Shaping a nanobody against a DUF4265 domain-containing protein

A tryptophan, set in a strand just ahead of two tyrosines, is the most distinctive residue of the site considered here. It belongs to the target, a DUF4265 domain-containing protein, and the binder is a nanobody. All structures and verdicts on binding come from computation, and none has been checked by experiment.

Target sequence: MTALQVIELFAGTSPDGEPVVERLQVRVNEDDSCQLVRSPAFIKGIASGDTIKVNTEKQEFELVKRSGNLAIRVFCRGDSAAVSDRLTPQLEKLGGELDLESPRLLVYSIHVSCGFATIEKILDSVCDGANSVWYYGNVYDPQDGQTPLNWWQDILKPE

Starting nanobody: QVQLQESGGGLVQPGGSLRLSCAASGFTFGYVGDSWVRQAPGEGREWVSSINIGRGKTYYADSVKGRFTIARDNVKNTLYLLMDSLKSDDTAVYYCARLVPDIYSGADDYWGQGTQVTVSS

Folding the sequences together gives this model.
Amino acid sequence: MTALQVIELFAGTSPDGEPVVERLQVRVNEDDSCQLVRSPAFIKGIASGDTIKVNTEKQEFELVKRSGNLAIRVFCRGDSAAVSDRLTPQLEKLGGELDLESPRLLVYSIHVSCGFATIEKILDSVCDGANSVWYYGNVYDPQDGQTPLNWWQDILKPE
Amino acid sequence: QVQLQESGGGLVQPGGSLRLSCAASGFTFGYVGDSWVRQAPGEGREWVSSINIGRGKTYYADSVKGRFTIARDNVKNTLYLLMDSLKSDDTAVYYCARLVPDIYSGADDYWGQGTQVTVSS
């Protein structure tokens, strides 16, 4: 039986120069690799269900296997509940899950097989730029934020 | 510390054009400007435009759609607002802002000092 554990991964440095970590729930496999239970709110490049190897001393990780989930972050200028009421049912209808709900942030996971166009139409219908915006957490290169990683091409193609 | 600095404002006649620029310093991770917000005298702040960097999706208030264009120059790390067909209603102080939180910003937004745009005949 795989037990849930909490790991801490380096997520950045605050403006004050303090290191910031994000606490993530994982299931630890027999080979000590970890499977993410939820998509991170801030750490980029990984999503719910992905398998990583963790260096706990450095608070770093190495991606081992992708689940196929997209990580979606919705930032709200006001109360996230109003955005969640409109967005969560639509994403859940497609098999998406709400991984995190906080006052100004929603994080969703949804499998890439649902299609980028379908997912983006739903998100764009709710997120208007004025009151909320959304971003992928694991579609673009974490270093530049703009270059597509294209990992879904292998998952979506027949063998 | 994060510093957003707008430039390019000024006095322009109706129908005229201006290009606003926003440069950022002090950040070591990602870009910092993603939105333009304006404030006319005696009024609250009005969101104007935002850009999603990765997807390139742009968003505009109805009052400026078709007239304003938001863009980002990745080489210069600079956010732009190209304003065409300016009207007197566009007179305001225009602020560059980072309104998408990340691990650094937490709950706080970052704002520039603003640049005045005046549309008058």
């Amino acid at each position: 039986m795989t037990a849930l554990q909490v790991i801490e991964l380096f997520a950045g440095t605050s403006p004050d120069g303090e290191p910031v970590v994000e606490r993530l729930q994982v299931r630890v496999n027999e080979d000590d690799s970890c499977q993410l239970v939820r998509s991170p709110a801030f750490i980029k490049g990984i999503a719910s269900g992905d398998t990583i190897k963790v260096n706990t001393e450095k608070q770093e990780f190495e991606l081992v296997k992708r689940s196929g989930n997209l990580a979606i972050r919705v930032f709200c200028r006001g109360d996230s509940a109003a955005v969640s009421d409109r967005l969560t049912p639509q994403l859940e209808k497609l098999g998406g899950e709400l991984d995190l709900e906080s006052p100004r942030l929603l994080v969703y996971s949804i499998h890439v097989s649902c299609g980028f166009a379908t997912i983006e139409k739903i998100l764009d219908s709710v997120c208007d730029g004025a009151n909320s915006v959304w971003y992928y957490g694991n579609v673009y290169d974490p270093q530049d934020g703009q270059t597509p990683l294209n990992w879904w091409q292998d998952i979506l193609k027949p063998e | 510390q994060v510093q957003l600095q707008e430039s390019g404002g000024g006095l322009v006649q109706p129908g005229g054009s201006l290009r606003l620029s926003c440069a950022a310093s002090g950040f070591t991770f990602g870009y910092v400007g993603d939105s333009w917000v304006r404030q006319a005298p005696g009024e609250g702040r009005e969101w104007v435009s935002s850009i999603n960097i990765g997807r390139g999706k742009t968003y505009y208030a109805d009052s400026v759609k078709g007239r304003f264009t938001i863009a980002r120059d990745n080489v210069k790390n600079t956010l732009y607002l190209l304003m065409d067909s300016l009207k007197s209603d566009d007179t305001a102080v225009y602020y560059c802002a980072r309104l998408v939180p990340d691990i650094y910003s937490g709950a706080d937004d970052y704002w520039g000092q603003g640049t005045q745009v005046t549309v008058s005949s």

Numbering runs sequentially along each chain, not by an antibody scheme. The starting design, which has no reliable pose on the target, serves as the current lead until a variant surpasses it.

The replacement T58I, in CDR2, gives a poorer predicted binder. Neither the polar threonine nor the hydrophobic isoleucine yields a dependable pose, so contacts cannot explain the difference.

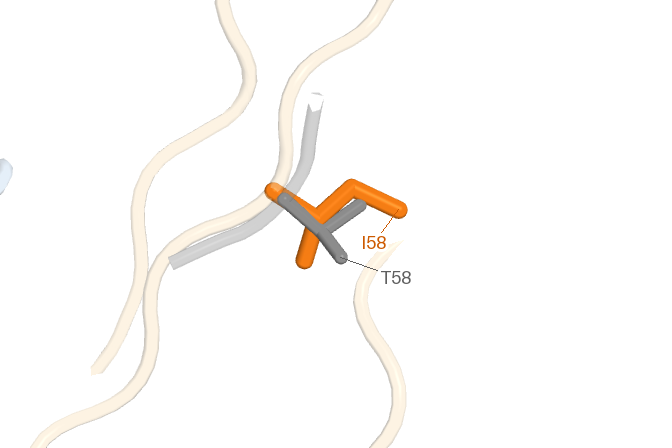
T58I, with the old side chain gray and the new one orange; target residues, blue in the close-ups, are too distant to appear here. These views use one predicted model apiece and draw its polar contacts as dashes; the text follows the consensus of the predictions, so the two can differ.

With S105T, in CDR3, predicted affinity increases, and this variant becomes the current lead. A definite pose emerges, with a hydrogen bond between the backbones of binder T105 and target R104. Since that bond involves no side chain, the branched threonine may help by steadying the loop.

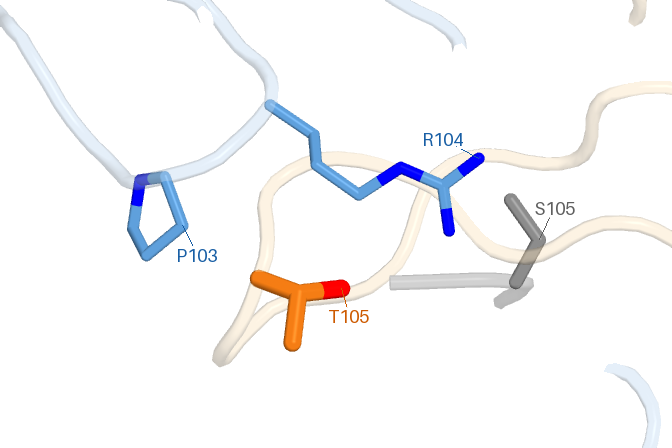
S105T near target P103 and R104, with the two designs overlaid.

T28H, in CDR1, makes the nanobody less likely to bind, by the model. The threonine only grazes target T13, yet with histidine the pose becomes uncertain. The larger ring may be hard to accommodate.

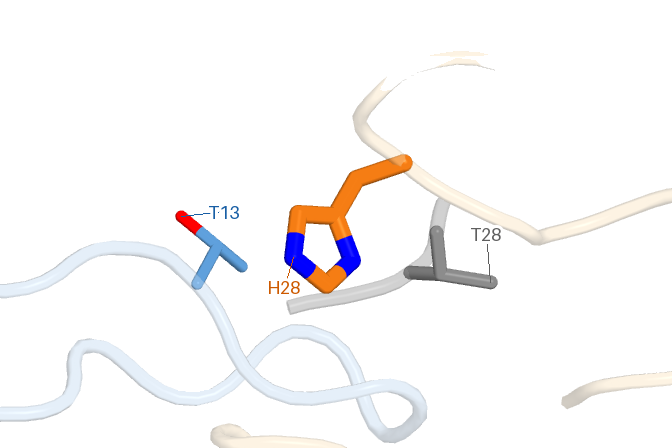
T28H beside target T13, with the two designs overlaid.

G54F/K57H/A107Q leaves predicted affinity about the same, and the lead stands. In CDR2, position 54 trades light contact with target G145 and Q146 for packing against Y135, while position 57 lets go of target D124. In CDR3, position 107 loses its backbone hydrogen bond to target R104. As the pose shifts, binder R55 and I103 meet target Y135 and A11, respectively, and binder Y110 leaves target P15. Gains and losses appear to cancel.

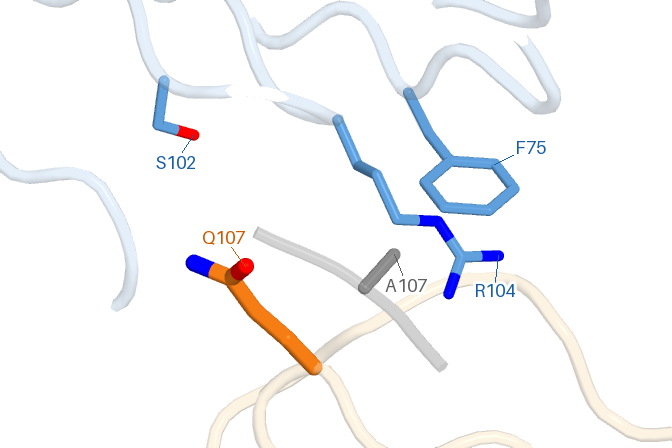
A107Q with target F75, S102 and R104.

I53L/G54F/R55K, all in CDR2, is far inferior by the score. In the lead, positions 53 and 54 touch the target only lightly, whereas R55 forms a salt bridge with target D124 and rests against W134. The variant has no trustworthy pose. Lysine keeps the charge but lacks arginine's flat guanidinium group, a plausible cost that cannot be separated from the other replacements.

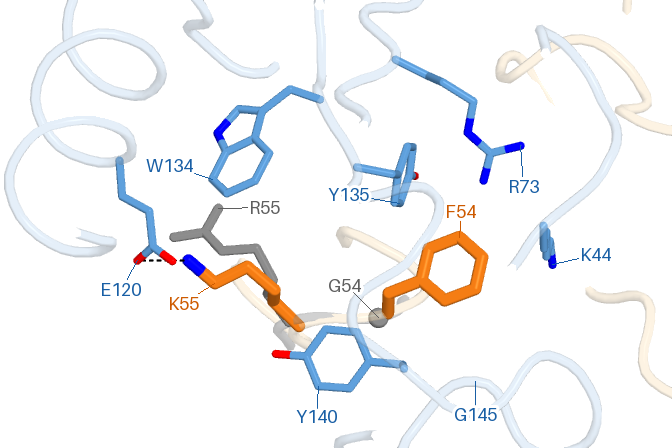
R55K and G54F amid target residues including E120, W134, Y135 and Y140.

D102R, in CDR3, is expected to reduce affinity sharply. The aspartate merely brushes target F42, so its contacts do not explain why the pose is lost. Charge reversal may be unwelcome at a site bearing target K44, R77 and R104.

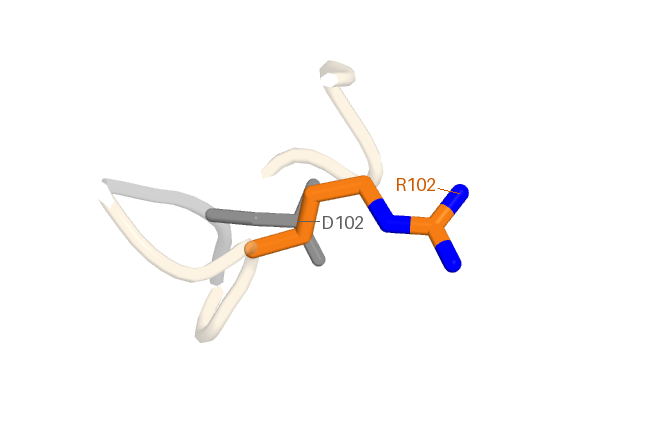
D102R, with no target residue near enough to draw.

I103A, also in CDR3, is about as likely to bind as the lead, by the model, and is not adopted. Alanine lies against target F42 just as isoleucine does, suggesting that this contact needs little bulk.

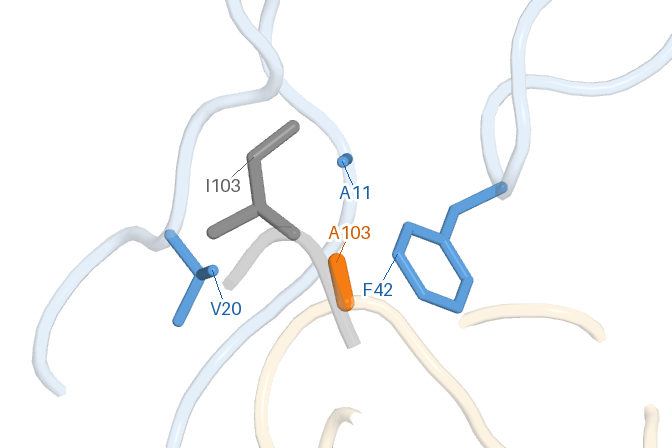
I103A with target A11, V20 and F42, the two designs overlaid.

Predicted affinity decreases steeply with Y59G. This CDR2 tyrosine lies against the target loop at D128 and G129, and without it the nanobody cannot be placed reliably. Glycine removes the packing surface and loosens the backbone, either of which could matter.

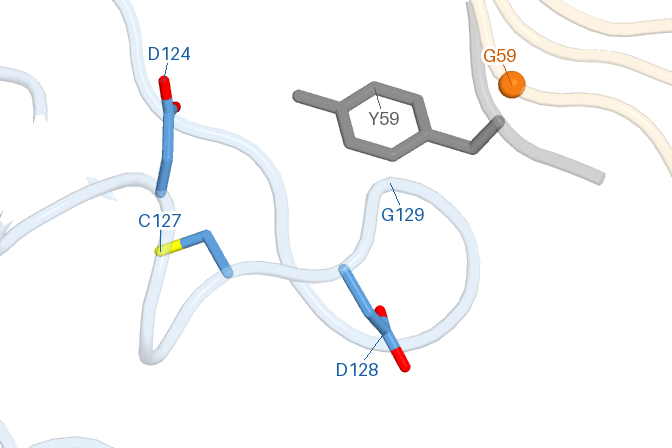
Y59G beside target D124, C127, D128 and G129.

T28S/I53L/G106R, spanning all three CDRs, is a poorer predicted binder. All three original residues make only glancing contacts, and the variant has no settled pose. Binder G106 sits near target F42, F75, S102, R104 and L105, where arginine may be crowded, although its effect is not isolated.

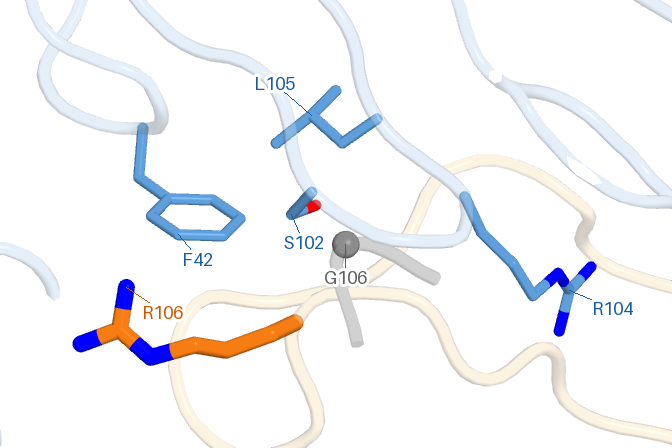
G106R with target F42, S102, R104 and L105.

G54W/P101F/A107G is expected to enhance affinity and becomes the current lead. In a shifted pose, the new tryptophan lies against target F75 and Y135, aromatic partners suited to its broad ring. In CDR3, position 101 gives up packing against target F42 and F75 for slight contact with F75 and L105, while G107 keeps the backbone hydrogen bond to target R104. Binder K57 and Y110 stop packing against target D124 and P15. No single replacement can be credited.

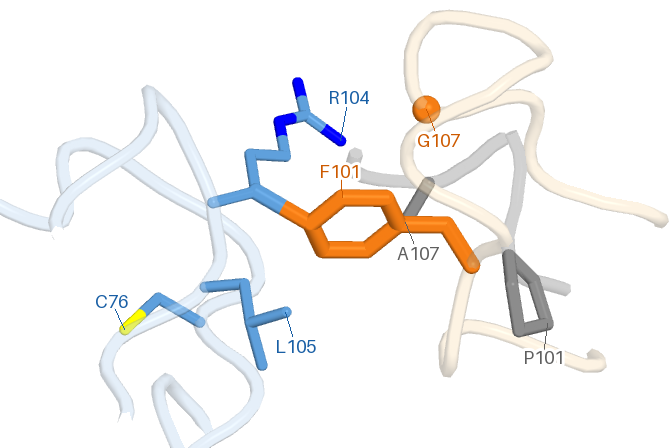
P101F and A107G near target C76, R104 and L105, with the two designs overlaid.

By the model, F29Y/Y59F/I103R is much less likely to bind. Beforehand, binder F29 in CDR1 skims target T13, binder Y59 covers target D128 and G129, and binder I103 meets target F42. Afterward, no pose is dependable. Placing a charge against a phenyl ring may be costly, but the added and removed hydroxyls could also contribute.

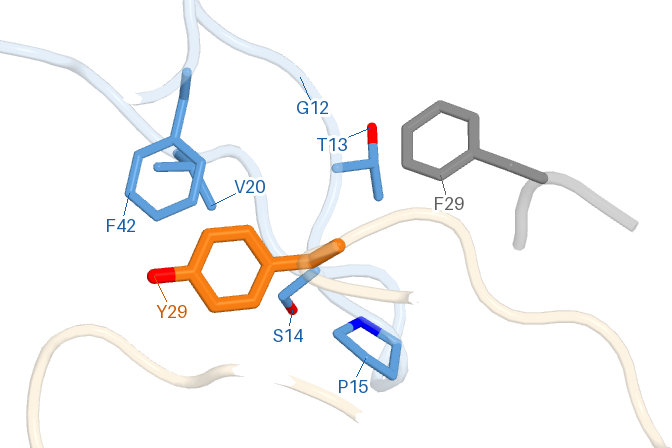
F29Y near target G12 to P15, V20 and F42, with the two designs overlaid.

W54G/F101P/Y104D is far superior by the score and takes over as the current lead. It restores two original residues, leaving S105T and A107G in place. The pose moves again: G54 only skirts target Y140, G145 and Q146, and P101 returns to target F42. Binder Y104 in CDR3 leaned on target V20, whereas D104 has no lasting partner.

Elsewhere, binder V32 gains packing with target Y135, binder R55 with target Y140, and framework N74 hydrogen-bonds to target Q146. Binder L99 and V100 release target R77 and F75, respectively. The benefit probably reflects this overall reseating, since the new aspartate's own contacts do not account for it.

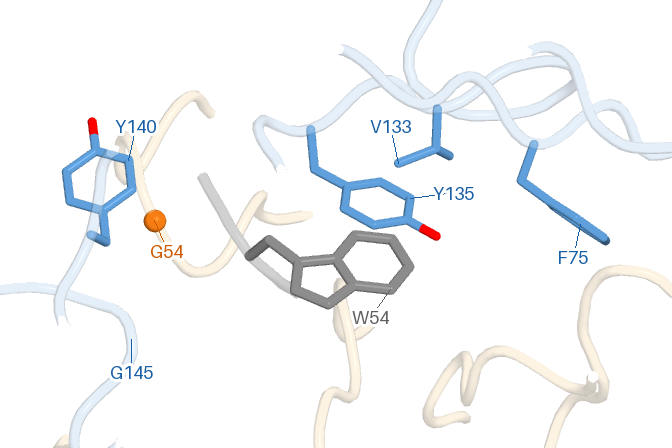
W54G with target F75, V133, Y135, Y140 and G145.

F29Y/K57R/D102E yields a much poorer predicted binder. Position 29 still lies against target A11 and G12, and position 102 remains peripheral. Binder R57 even adds a salt bridge to target D124, and binder G54 a backbone hydrogen bond to target G145. However, binder L99 separates from target V133, and the new polar contacts may not repay that hydrophobic loss.

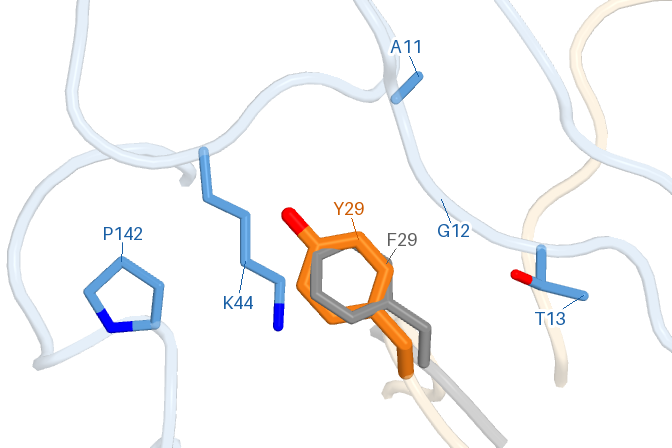
F29Y with target A11, G12, T13, K44 and P142.

With G54D/R55Y/I103F, predicted affinity decreases greatly. D54 and Y55 both meet target Y140, Y55 makes a backbone hydrogen bond to target G145, and F103 adds target A41 to its partners E22 and F42. Binder V32, S35 and W47 gain contacts too. Yet position 55 loses the salt bridge to target D124 and the packing against W134, while binder N74 and L99 leave target Q146 and V133. These losses seem to outweigh the additions.

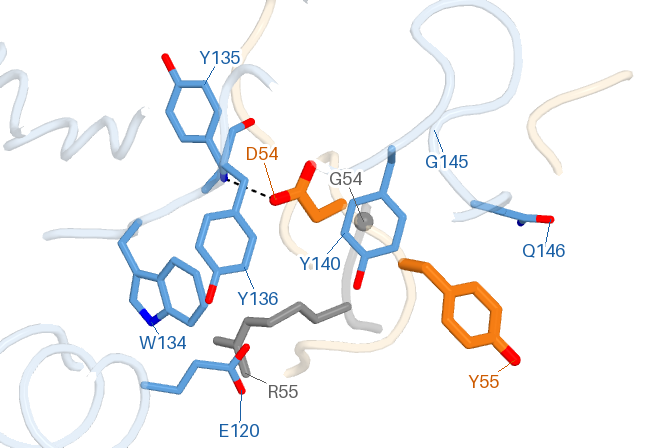
R55Y and G54D amid target residues including W134, Y135, Y140 and G145.

D108L, in CDR3, is markedly inferior by the score. The aspartate has no persistent contact and the leucine only grazes target R104, so contacts explain little. The negative charge may complement nearby target arginines or support the loop's shape.

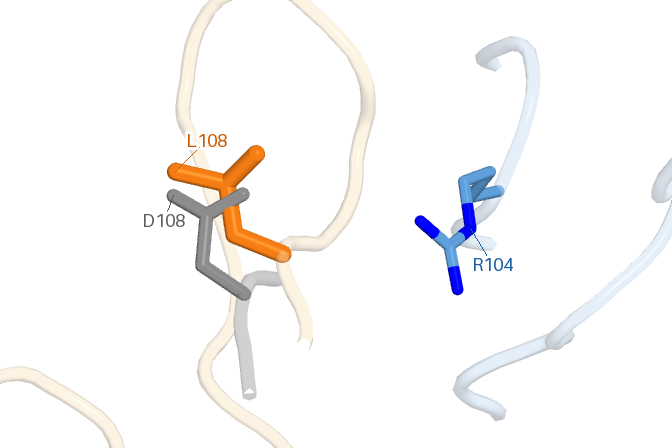
D108L beside target R104.

V32I/T105E/Y110H is expected to reduce affinity substantially. Isoleucine preserves the CDR1 contact with target Y135, and binder F29 picks up target V20. In CDR3, however, position 105 loses its light contact with target F75 and R104, and position 110 comes away from target P15. Tyrosine rings stack well on proline, making that loss one plausible contributor.

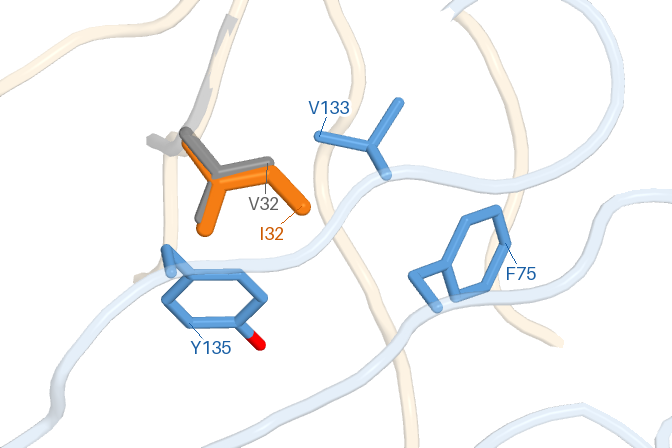
V32I with target F75, V133 and Y135.

The variant G30N/L99T/G107E is far less likely to bind, by the model. N30 in CDR1 settles against target K44, and target R77 receives a hydrogen bond from binder T99 and a salt bridge from binder E107. Binder F29 and P101 also gain packing. But threonine, shorter and more polar than leucine, keeps target F75 while losing V133. That loss, or the removal of two flexible glycines, may be responsible.

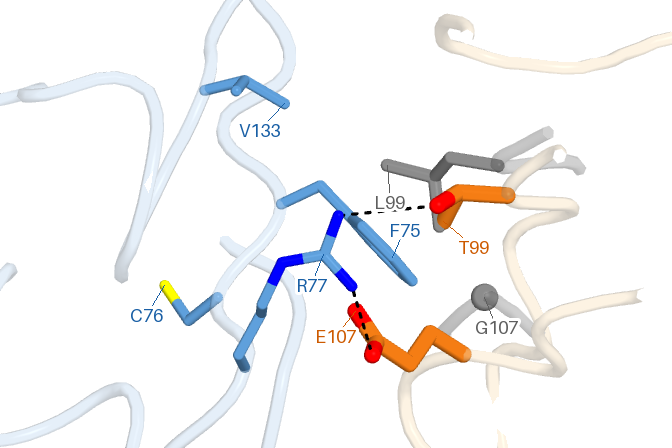
L99T and G107E with target F75, C76, R77 and V133.

F29Q/I103V/D109Y is a far poorer predicted binder. Glutamine abandons target A11 and G12, valine keeps target F42 but not E22, and tyrosine touches target R77 without the aspartate's salt bridge. Binder K57 gains packing against target D124, while binder L99 again loses target V133. Any of these losses could contribute.

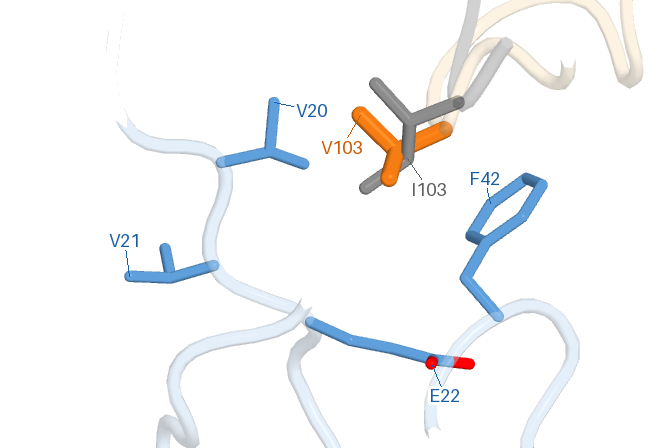
I103V with target V20, V21, E22 and F42.

The best design overall is therefore the lead produced by W54G/F101P/Y104D, which differs from the start by Y104D/S105T/A107G. It is a far better predicted binder than the starting nanobody, and its interface is modelled with confidence.

Final nanobody: QVQLQESGGGLVQPGGSLRLSCAASGFTFGYVGDSWVRQAPGEGREWVSSINIGRGKTYYADSVKGRFTIARDNVKNTLYLLMDSLKSDDTAVYYCARLVPDIDTGGDDYWGQGTQVTVSS

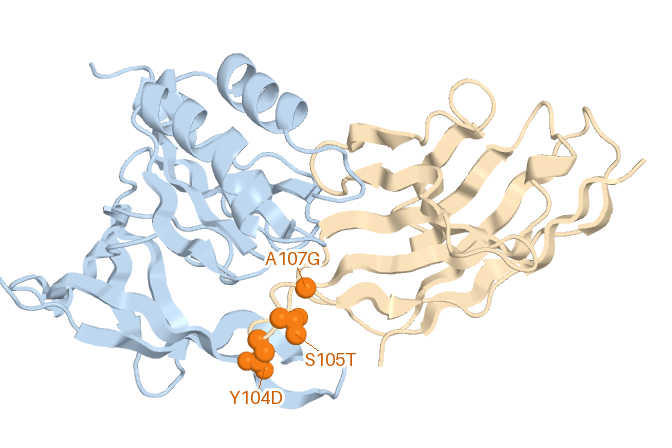
The whole final complex, with the target pale blue, the binder pale orange and the side chains that differ from the start as orange spheres.

For this target, the predictions favor arginine at binder position 55, pairing with target D124 and lying against W134 and Y140, and tyrosine at 59 over target D128 and G129. Nearby, the small polar binder residues S50 and N52 hydrogen-bond to the target backbone at G129 and W134. In CDR1, aromatic F29 covers target A11 and G12, and aliphatic V32 meets target Y135. Framework Q1, W47 and N74 add contacts with target P15, G129 and Q146, respectively.

In CDR3, the favored pattern is a leucine at 99 spanning target F75 and V133, nonpolar residues at 101 and 103 against target F42, an aspartate at 109 for target R77 and a tyrosine at 110 for target P15. Threonine is preferred to serine at binder position 105, and the aspartates at 102 and 108 appear worth keeping despite their sparse contacts.

The predictions argue against reversing the binder's charge at 102, making 108 hydrophobic, stripping the ring from 59, and the replacements T28H and T58I. More tentatively, because the evidence comes from combined replacements, they disfavor gaining polar contacts at the expense of the packing between binder L99 and target V133.